Side-chain edits in a nanobody modelled against the ParE toxin

The target is the ParE toxin of the type II toxin-antitoxin system parDE, from Pseudomonadota.

Target sequence: MSRKPAVLRQRAEQEIDEALAHWLDQGGPALAGRFIDALQQALEHLSAHPGSASPRWGHELGLPGLRAWPLTRFPYLIFFVERPGHLDVWRVLHQRRDLPQGLLDDEPNLPDTD

Starting nanobody, numbered sequentially along the chain: EVQLVESGGGLVQAGGSLRLSCVASGILSDSNLLAWYRQPPGNERDWVATIYERRTYYADSVKGRFTVSRDNAKNTLYLQMNSLEPEDTATYYCWDSRNKIWGQGTLVTVSS

Folding the sequences together gives this model.
Amino acid sequence: MSRKPAVLRQRAEQEIDEALAHWLDQGGPALAGRFIDALQQALEHLSAHPGSASPRWGHELGLPGLRAWPLTRFPYLIFFVERPGHLDVWRVLHQRRDLPQGLLDDEPNLPDTD
Amino acid sequence: EVQLVESGGGLVQAGGSLRLSCVASGILSDSNLLAWYRQPPGNERDWVATIYERRTYYADSVKGRFTVSRDNAKNTLYLQMNSLEPEDTATYYCWDSRNKIWGQGTLVTVSS
């Protein structure tokens, strides 16, 4: 299976922006760097093995193809759909959020999940 | 294996500007989270600015005055410092989160 590059939607990019700001505030560049390492490791794994990610939310929400993958040591999930040429990354969400509600709320009207 | 070398420090009058450079001996890419810190004389290192891909973040004390940027073709991280104040006097260090390495520092002195 060929590796597929991850392509992040604007909403997912904004969520990474917010997460980085949070971790910089909590522990400076060292902690933010560990968050980035975890994110990159997750995206690299998914690029090679997208089928390893849980289809649970896709099944529960009636969103065929939607999968989720957790970041190591950080309380975040990557939500994505595999496309023919890339991984379509929809969201990067903190696990404390109401994920079914957050995924179903209007885009781009959603207040960010902080 | 990767080394970071800062340059561009010096003496400048308050209100002036300086541009610091941090050249890496290895390859830098957008995937590296890079930071500037500074250590005022007799004090601990304080965070100044961070860049990851196109995202930039700043300590409150420098927002609006300092700009961090990178040029991956030159393996170089920059810090543009404007409206310098005597309180900005410090040794400035760059840091690479992936390799967990520091540069050796460049001294900036801002005179009244």
């Amino acid at each position: 299976m060929s590796r597929k590059p991850a392509v992040l939607r604007q909403r997912a990019e904004q969520e990474i922006d917010e997460a980085l700001a949070h971790w910089l505030d909590q522990g400076g560049p060292a902690l933010a760097g560990r968050f980035i390492d975890a994110l990159q490791q997750a995206l690299e794994h998914l690029s090679a093995h997208p089928g390893s990610a849980s289809p649970r939310w896709g099944h529960e929400l009636g969103l065929p193809g939607l999968r989720a993958w957790p970041l190591t040591r950080f309380p975040y999930l990557i939500f994505f759909v595999e496309r023919p040429g890339h991984l379509d990354v929809w969201r990067v969400l903190h696990q404390r959020r109401d994920l079914p509600q957050g995924l179903l709320d209007d885009e781009p009207n959603l207040p960010d999940t902080d | 294996e990767v080394q970071l070398v800062e340059s561009g420090g010096g003496l400048v009058q308050a209100g002036g500007s300086l541009r610091l450079s941090c050249v890496a001996s290895g390859i830098l890419s957008d995937s590296n989270l890079l930071a500037w810190y500074r250590q005022p004389p007799g004090n601990e290192r304080d965070w100044v600015a961070t860049i990851y891909e196109r995202r930039t973040y700043y300590a409150d004390s420098v927002k609006g005055r300092f700009t961090v940027s990178r040029d991956n073709a030159k393996n170089t991280l920059y810090l543009q410092m404007n409206s310098l104040e005597p309180e900005d006097t410090a040794t400035y260090y760059c840091w690479d989160s992936r390799n967990k390495i520091w540069g050796q520092g460049t001294l900036v002195t801002v005179s009244s």

All structures and binding outcomes described here come from computational prediction, and none has been measured.

Step 1 makes the edit T50A in CDR2, which is predicted to stabilize the complex. Thr50 rests against the target's Leu24, whereas alanine only grazes it. The binder's Leu33 gains contact with the target's Ile36, and its Tyr57 gives up a hydrogen bond to the backbone of the target's Asp17. The smaller side chain may let neighbouring residues settle against this hydrophobic surface. The variant becomes the baseline.

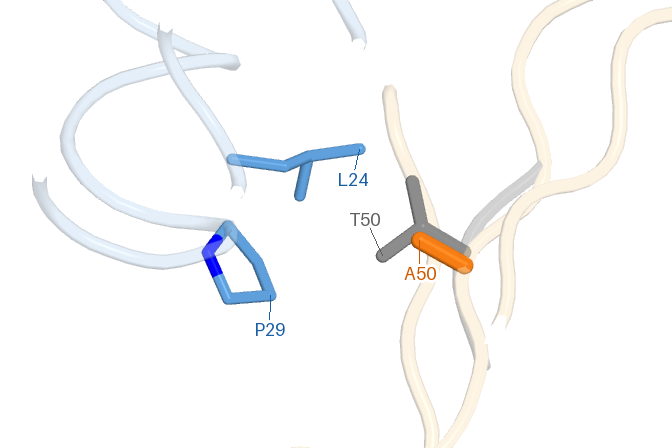
T50A is shown with the old side chain in gray, the new one in orange and the target's Leu24 and Pro29 in blue. In every panel, a dashed line is a polar contact in that particular model; a bond that most other predictions lack is treated as absent in the text.

Step 2 tries Y57H, also in CDR2, and predicted affinity is essentially unchanged. Tyr57 hydrogen-bonds to the target's Asp17 and lies across Leu20, Ala21 and Leu24, of which histidine keeps only Ala21 and Leu24. The binder's Trp47 gains the target's Gly28, while its Leu33 loses Ile36. A smaller ring seems adequate here, but the baseline retains tyrosine.

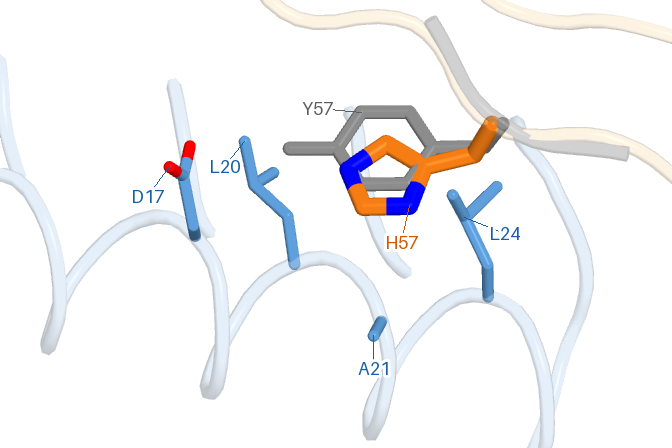
Y57H is shown beside the target's Asp17, Leu20, Ala21 and Leu24.

In step 3, the CDR1 edit S31T leaves the predicted stability of the complex about the same. Both residues hydrogen-bond to the target's Gln40 through their own backbone, so the extra methyl group apparently has little to contribute. Ser31 stays.

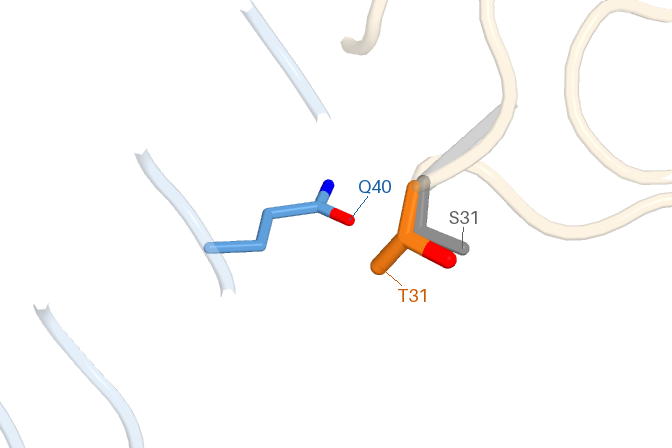
S31T is shown with the target's Gln40.

Step 4 introduces A35Y in CDR1, and predicted affinity is far lower. Ala35 sits against the target's Pro29, while the tyrosine variant cannot be placed reliably on the target, leaving its contacts unknown. A large ring probably does not fit where a methyl group already meets the proline. The edit is dropped.

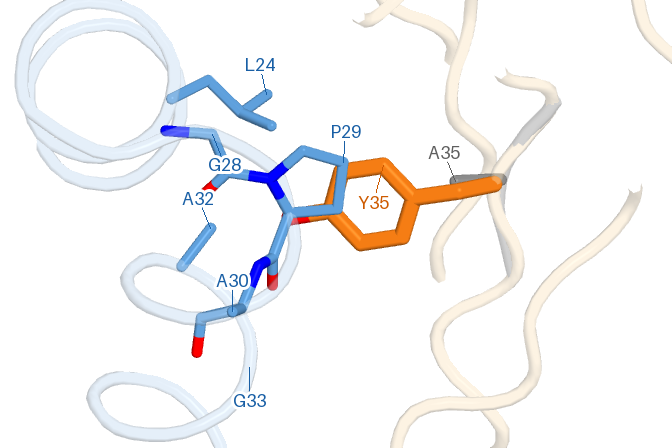
A35Y is overlaid on the baseline pose, near the target's Leu24, Gly28, Pro29, Ala30, Ala32 and Gly33.

Y57M, in step 5, is predicted to destabilize the complex. Methionine still reaches the target's Leu24, but loses the tyrosine's hydrogen bond to Asp17 and its contacts with Leu20 and Ala21. Since histidine was tolerated, the flexible chain may lack the flat face needed to cover Ala21 and Leu24 together. The baseline is unchanged.

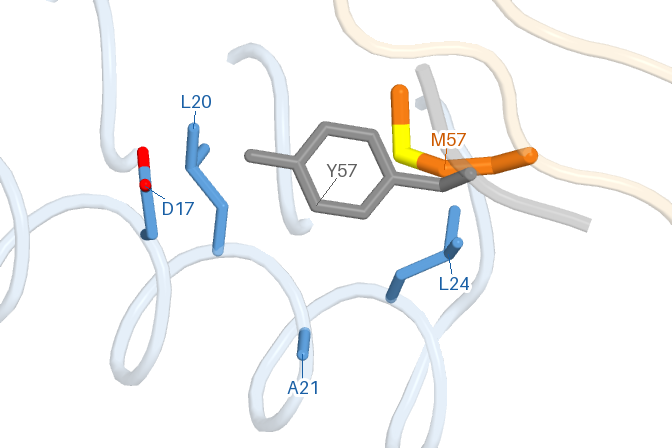
Y57M is shown against the target's Asp17, Leu20, Ala21 and Leu24.

With Y57D in step 6, predicted affinity is again lower. Aspartate keeps only the contact with the target's Leu24. The binder's Trp47 trades Leu24 for Gly28, and its Arg55 loses a salt bridge to the target's Glu13. Like methionine, aspartate covers little of the helix, and it also brings negative charge toward the acidic Asp17, a likely further cost. Tyr57 is retained.

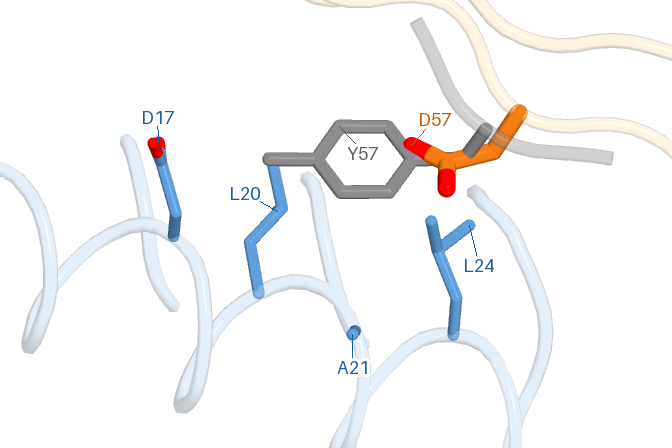
Y57D is shown with the target's Asp17, Leu20, Ala21 and Leu24.

Step 7 tests R98K in CDR3, with no appreciable change in predicted affinity. In the baseline, Arg98 forms a salt bridge with the target's Asp37 and a hydrogen bond with Gln40. Lysine preserves the positive charge and the hydrogen bond but not the bridge, which therefore appears dispensable. The baseline keeps arginine.

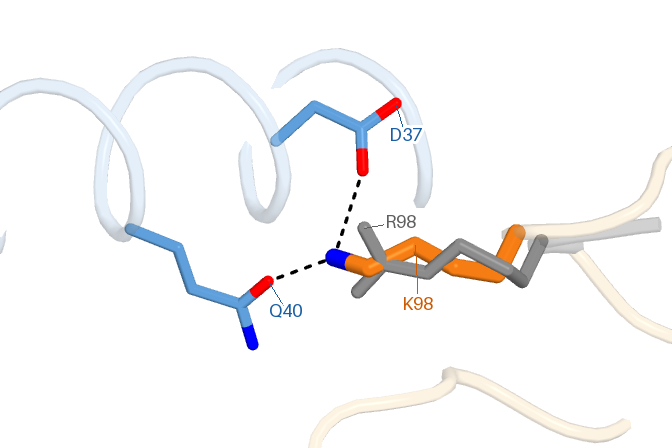
R98K is shown beside the target's Asp37 and Gln40.

Step 8 combines L33W/R55Q, in CDR1 and CDR2 respectively, and is predicted to destabilize the complex severely. In the baseline, Leu33 fits among the target's Pro29, Ala32 and Ile36, while Arg55 lies against Asp17 and forms salt bridges with it and Glu13. The variant has no dependable modelled arrangement. Tryptophan may be too bulky for the leucine's site, but its effect cannot be separated from the removal of the charge. Neither edit is kept.

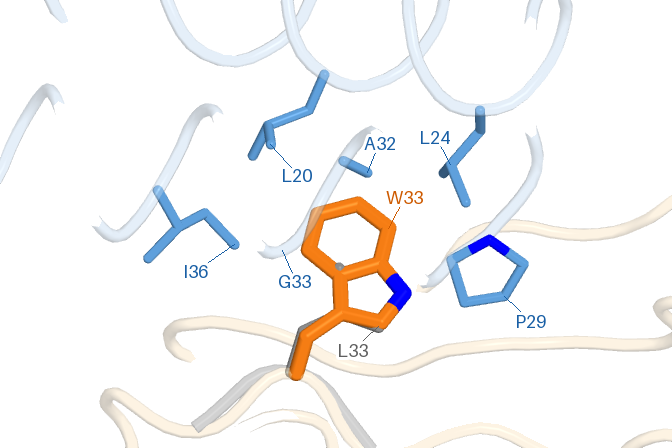
L33W is overlaid on the baseline pose, among the target's Leu20, Leu24, Pro29, Ala32, Gly33 and Ile36.

For the CDR2 pair Y52A/Y57W in step 9, predicted affinity is lower. Tyr52 covers the target's Leu20 and Ile36, whereas alanine only brushes Ile36. Trp57 holds on to Leu20 and Leu24 but loses Ala21 and the hydrogen bond to Asp17. The binder's Ser31 now bonds to the target's Gln40 through its side chain instead of its backbone. Both edited positions give up contacts, so either could be responsible, and both are discarded.

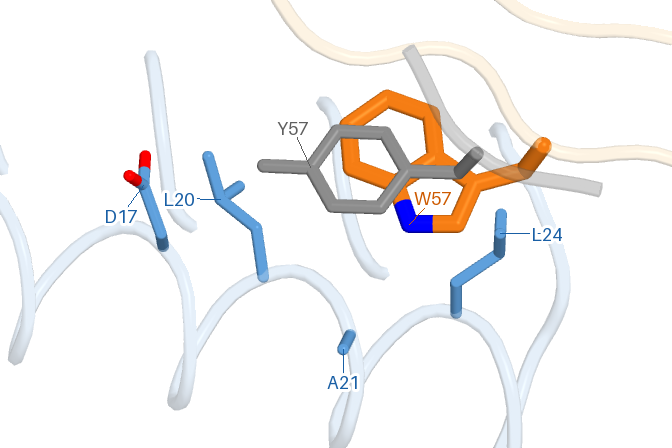
Y57W is shown near the target's Asp17, Leu20, Ala21 and Leu24.

Step 10 makes the single edit R55L, which is predicted to stabilize the complex. Leucine gives up the salt bridges to the target's Glu13 and Asp17 but stays against Asp17. The binder's Ser31 exchanges its backbone hydrogen bond to the target's Gln40 for simple contact. These changes do not readily explain the gain. Exposed salt bridges often yield little once the loss of hydration is counted, and leucine may suit the nearby Ile16 and Leu20 of the target. R55L joins T50A in the baseline.

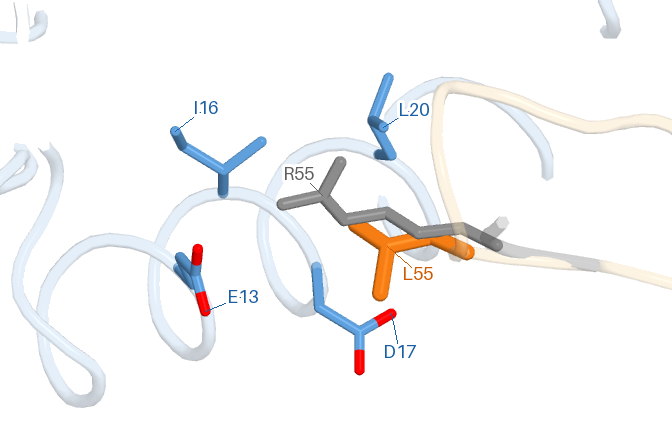
R55L is shown with the target's Glu13, Ile16, Asp17 and Leu20.

In step 11, L33T gives a much lower predicted affinity. Leucine spans the target's Pro29, Ala32 and Ile36, and with threonine the model finds no trustworthy placement for the binder. A shorter, more polar side chain probably leaves this nonpolar site poorly filled. As the only edit in this step, it shows that the prediction is sensitive to position 33 itself, and leucine remains.

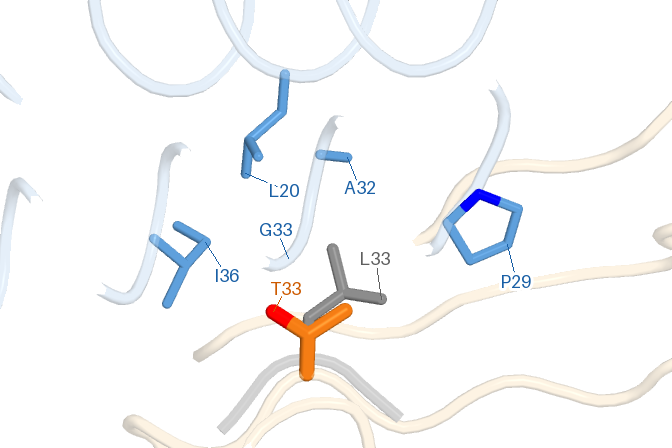
L33T is overlaid on the baseline pose, beside the target's Leu20, Pro29, Ala32, Gly33 and Ile36.

The CDR2 edit E53Q, in step 12, has little effect on predicted stability. Glu53 has no persistent contact with the target in this baseline, and glutamine only skims the target's Gln40. The position seems peripheral enough that removing its charge hardly matters, and the edit is not adopted.

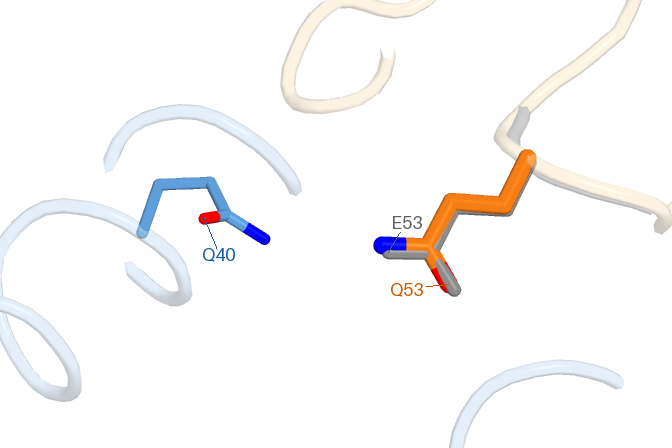
E53Q is shown near the target's Gln40.

Step 13 pairs N32L/Y57H, in CDR1 and CDR2, and predicted affinity is higher. Asn32 has no steady contact with the target, while leucine lightly touches Ile36. His57 keeps the tyrosine's contacts with the target's Ala21 and Leu24 and its hydrogen bond to Asp17, and adds a bond to the Asp17 backbone. It relinquishes the target's Leu20, which the binder's Leu55 now reaches, and the binder's Tyr52 extends to the target's Ile16 and Leu39. The gain may reflect a closer fit of CDR2 as a whole. Y57H alone made no difference on an earlier baseline and N32L is not tested alone, so neither can take the credit. Both enter the baseline.

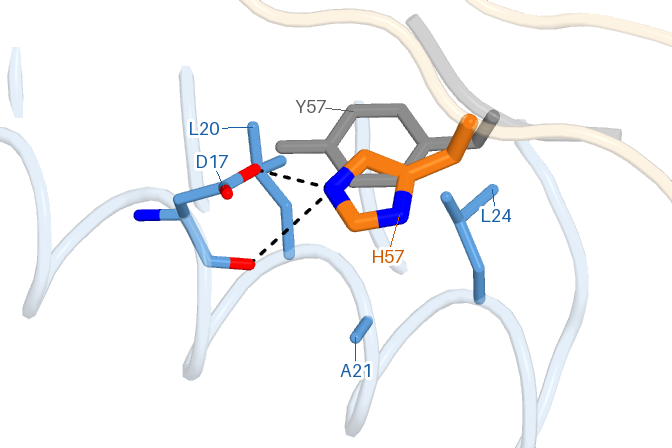
Y57H is shown alongside the target's Asp17, Leu20, Ala21 and Leu24.

Step 14 applies L33E/Y52W and is predicted to destabilize the complex greatly. In the baseline, Leu33 meets the target's Pro29, Ala32 and Ile36, and Tyr52 contacts Ile16, Leu20, Ile36 and Leu39 while hydrogen-bonding to Gln40. No reliable binding geometry emerges for the variant. Glutamate would put a charge in a nonpolar site, and tryptophan may crowd the space that tyrosine fills, although the two effects cannot be told apart. The baseline stands.

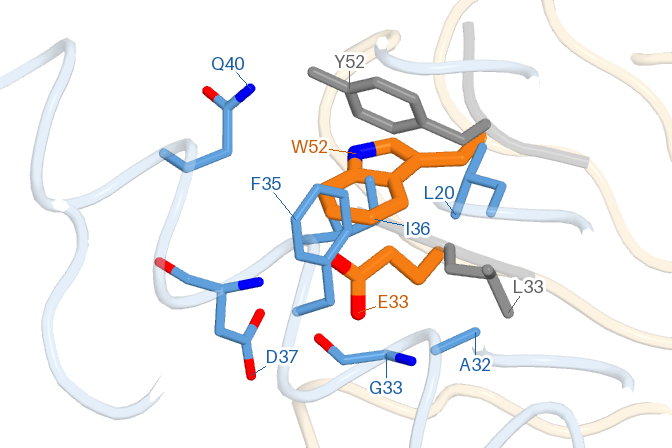
L33E/Y52W is overlaid on the baseline pose, with the target's Leu20, Ala32, Gly33, Phe35, Ile36, Asp37 and Gln40.

With Y52V/H57N in step 15, predicted affinity is far lower, and the position of the binder is too uncertain to assign contacts. Valine lacks the reach and the hydroxyl with which Tyr52 engages the target's hydrophobic patch and Gln40. Asparagine could still hydrogen-bond to the target's Asp17, but has no ring to lay over Ala21 and Leu24 as His57 does. Either change might account for the result, and neither is carried forward.

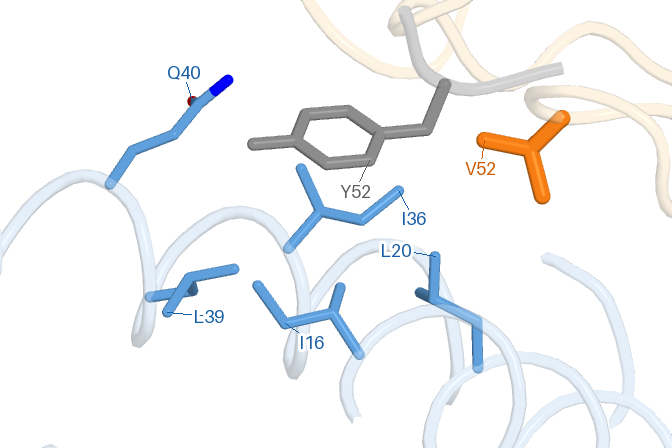
Y52V is shown with the target's Ile16, Leu20, Ile36, Leu39 and Gln40.

Step 16 introduces S31D/Y52M, for which predicted affinity is much lower. Ser31 rests against the target's Gln40, while aspartate makes only glancing contact. Methionine keeps Ile36 but loses the tyrosine's contacts with Ile16, Leu20 and Leu39 and its hydrogen bond to Gln40. Further along CDR2, Arg54 loses a salt bridge to the target's Glu13, Leu55 loses contact with Asp17, and His57 loses its bond to the Asp17 backbone. This pattern suggests a loosening of the whole loop, though the aspartate may contribute too. Both edits are set aside.

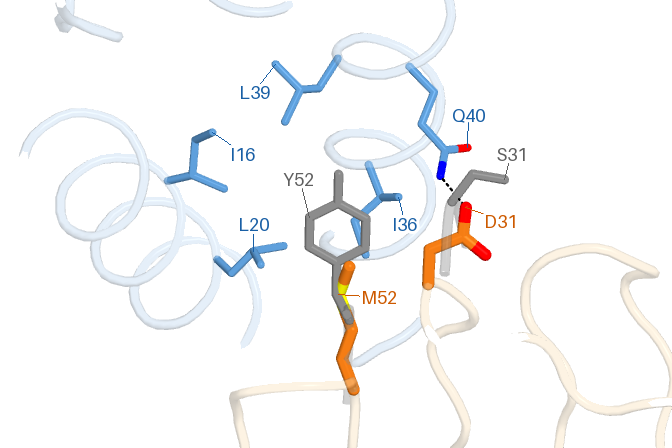
S31D/Y52M is shown near the target's Ile16, Leu20, Ile36, Leu39 and Gln40.

The best design overall is the baseline from step 13, carrying N32L/T50A/R55L/Y57H. Its interface is modelled with confidence, and its predicted affinity is far higher than that of the starting nanobody.

Final sequence: EVQLVESGGGLVQAGGSLRLSCVASGILSDSLLLAWYRQPPGNERDWVAAIYERLTHYADSVKGRFTVSRDNAKNTLYLQMNSLEPEDTATYYCWDSRNKIWGQGTLVTVSS

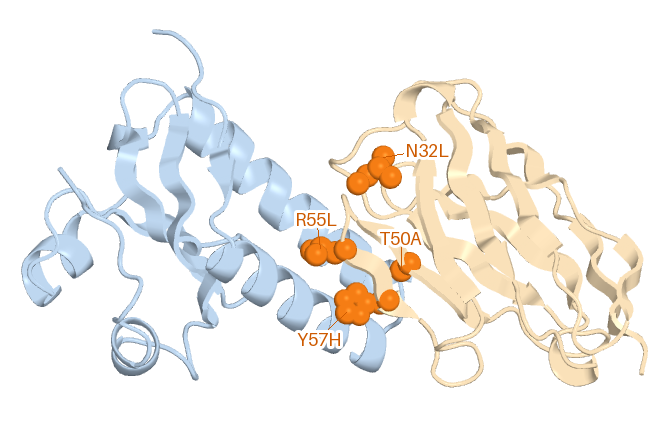
The whole final complex is shown with the target in pale blue, the binder in pale orange and the side chains that differ from the start as orange spheres.

The predictions favor a binder that closely covers the target's largely hydrophobic helical surface. Around the target's Pro29, they favor leucine at binder position 33, which also reaches Ala32 and Ile36, and the small Ala35, accompanied by the untested Tyr37, Trp47 and Trp95. Alanine is preferred to threonine at position 50, facing the target's Leu24. Tyr52 spans the target's Ile16, Leu20, Ile36 and Leu39 and bonds to Gln40. Every variant replacing it fares worse, although each also carries a second edit. Position 57 suits histidine or tyrosine, rings that can cover the target's Ala21 and Leu24 and hydrogen-bond to Asp17. Position 55 does better with leucine than arginine despite its acidic surroundings, and Leu32 is supported only in combination with His57. Binder positions 31, 53 and 98 tolerate the conservative single edits tried. The predictions argue against bulk at position 35, a short polar residue at 33, and methionine or aspartate at 57, and on this target they reward a close nonpolar fit more than the retention of salt bridges.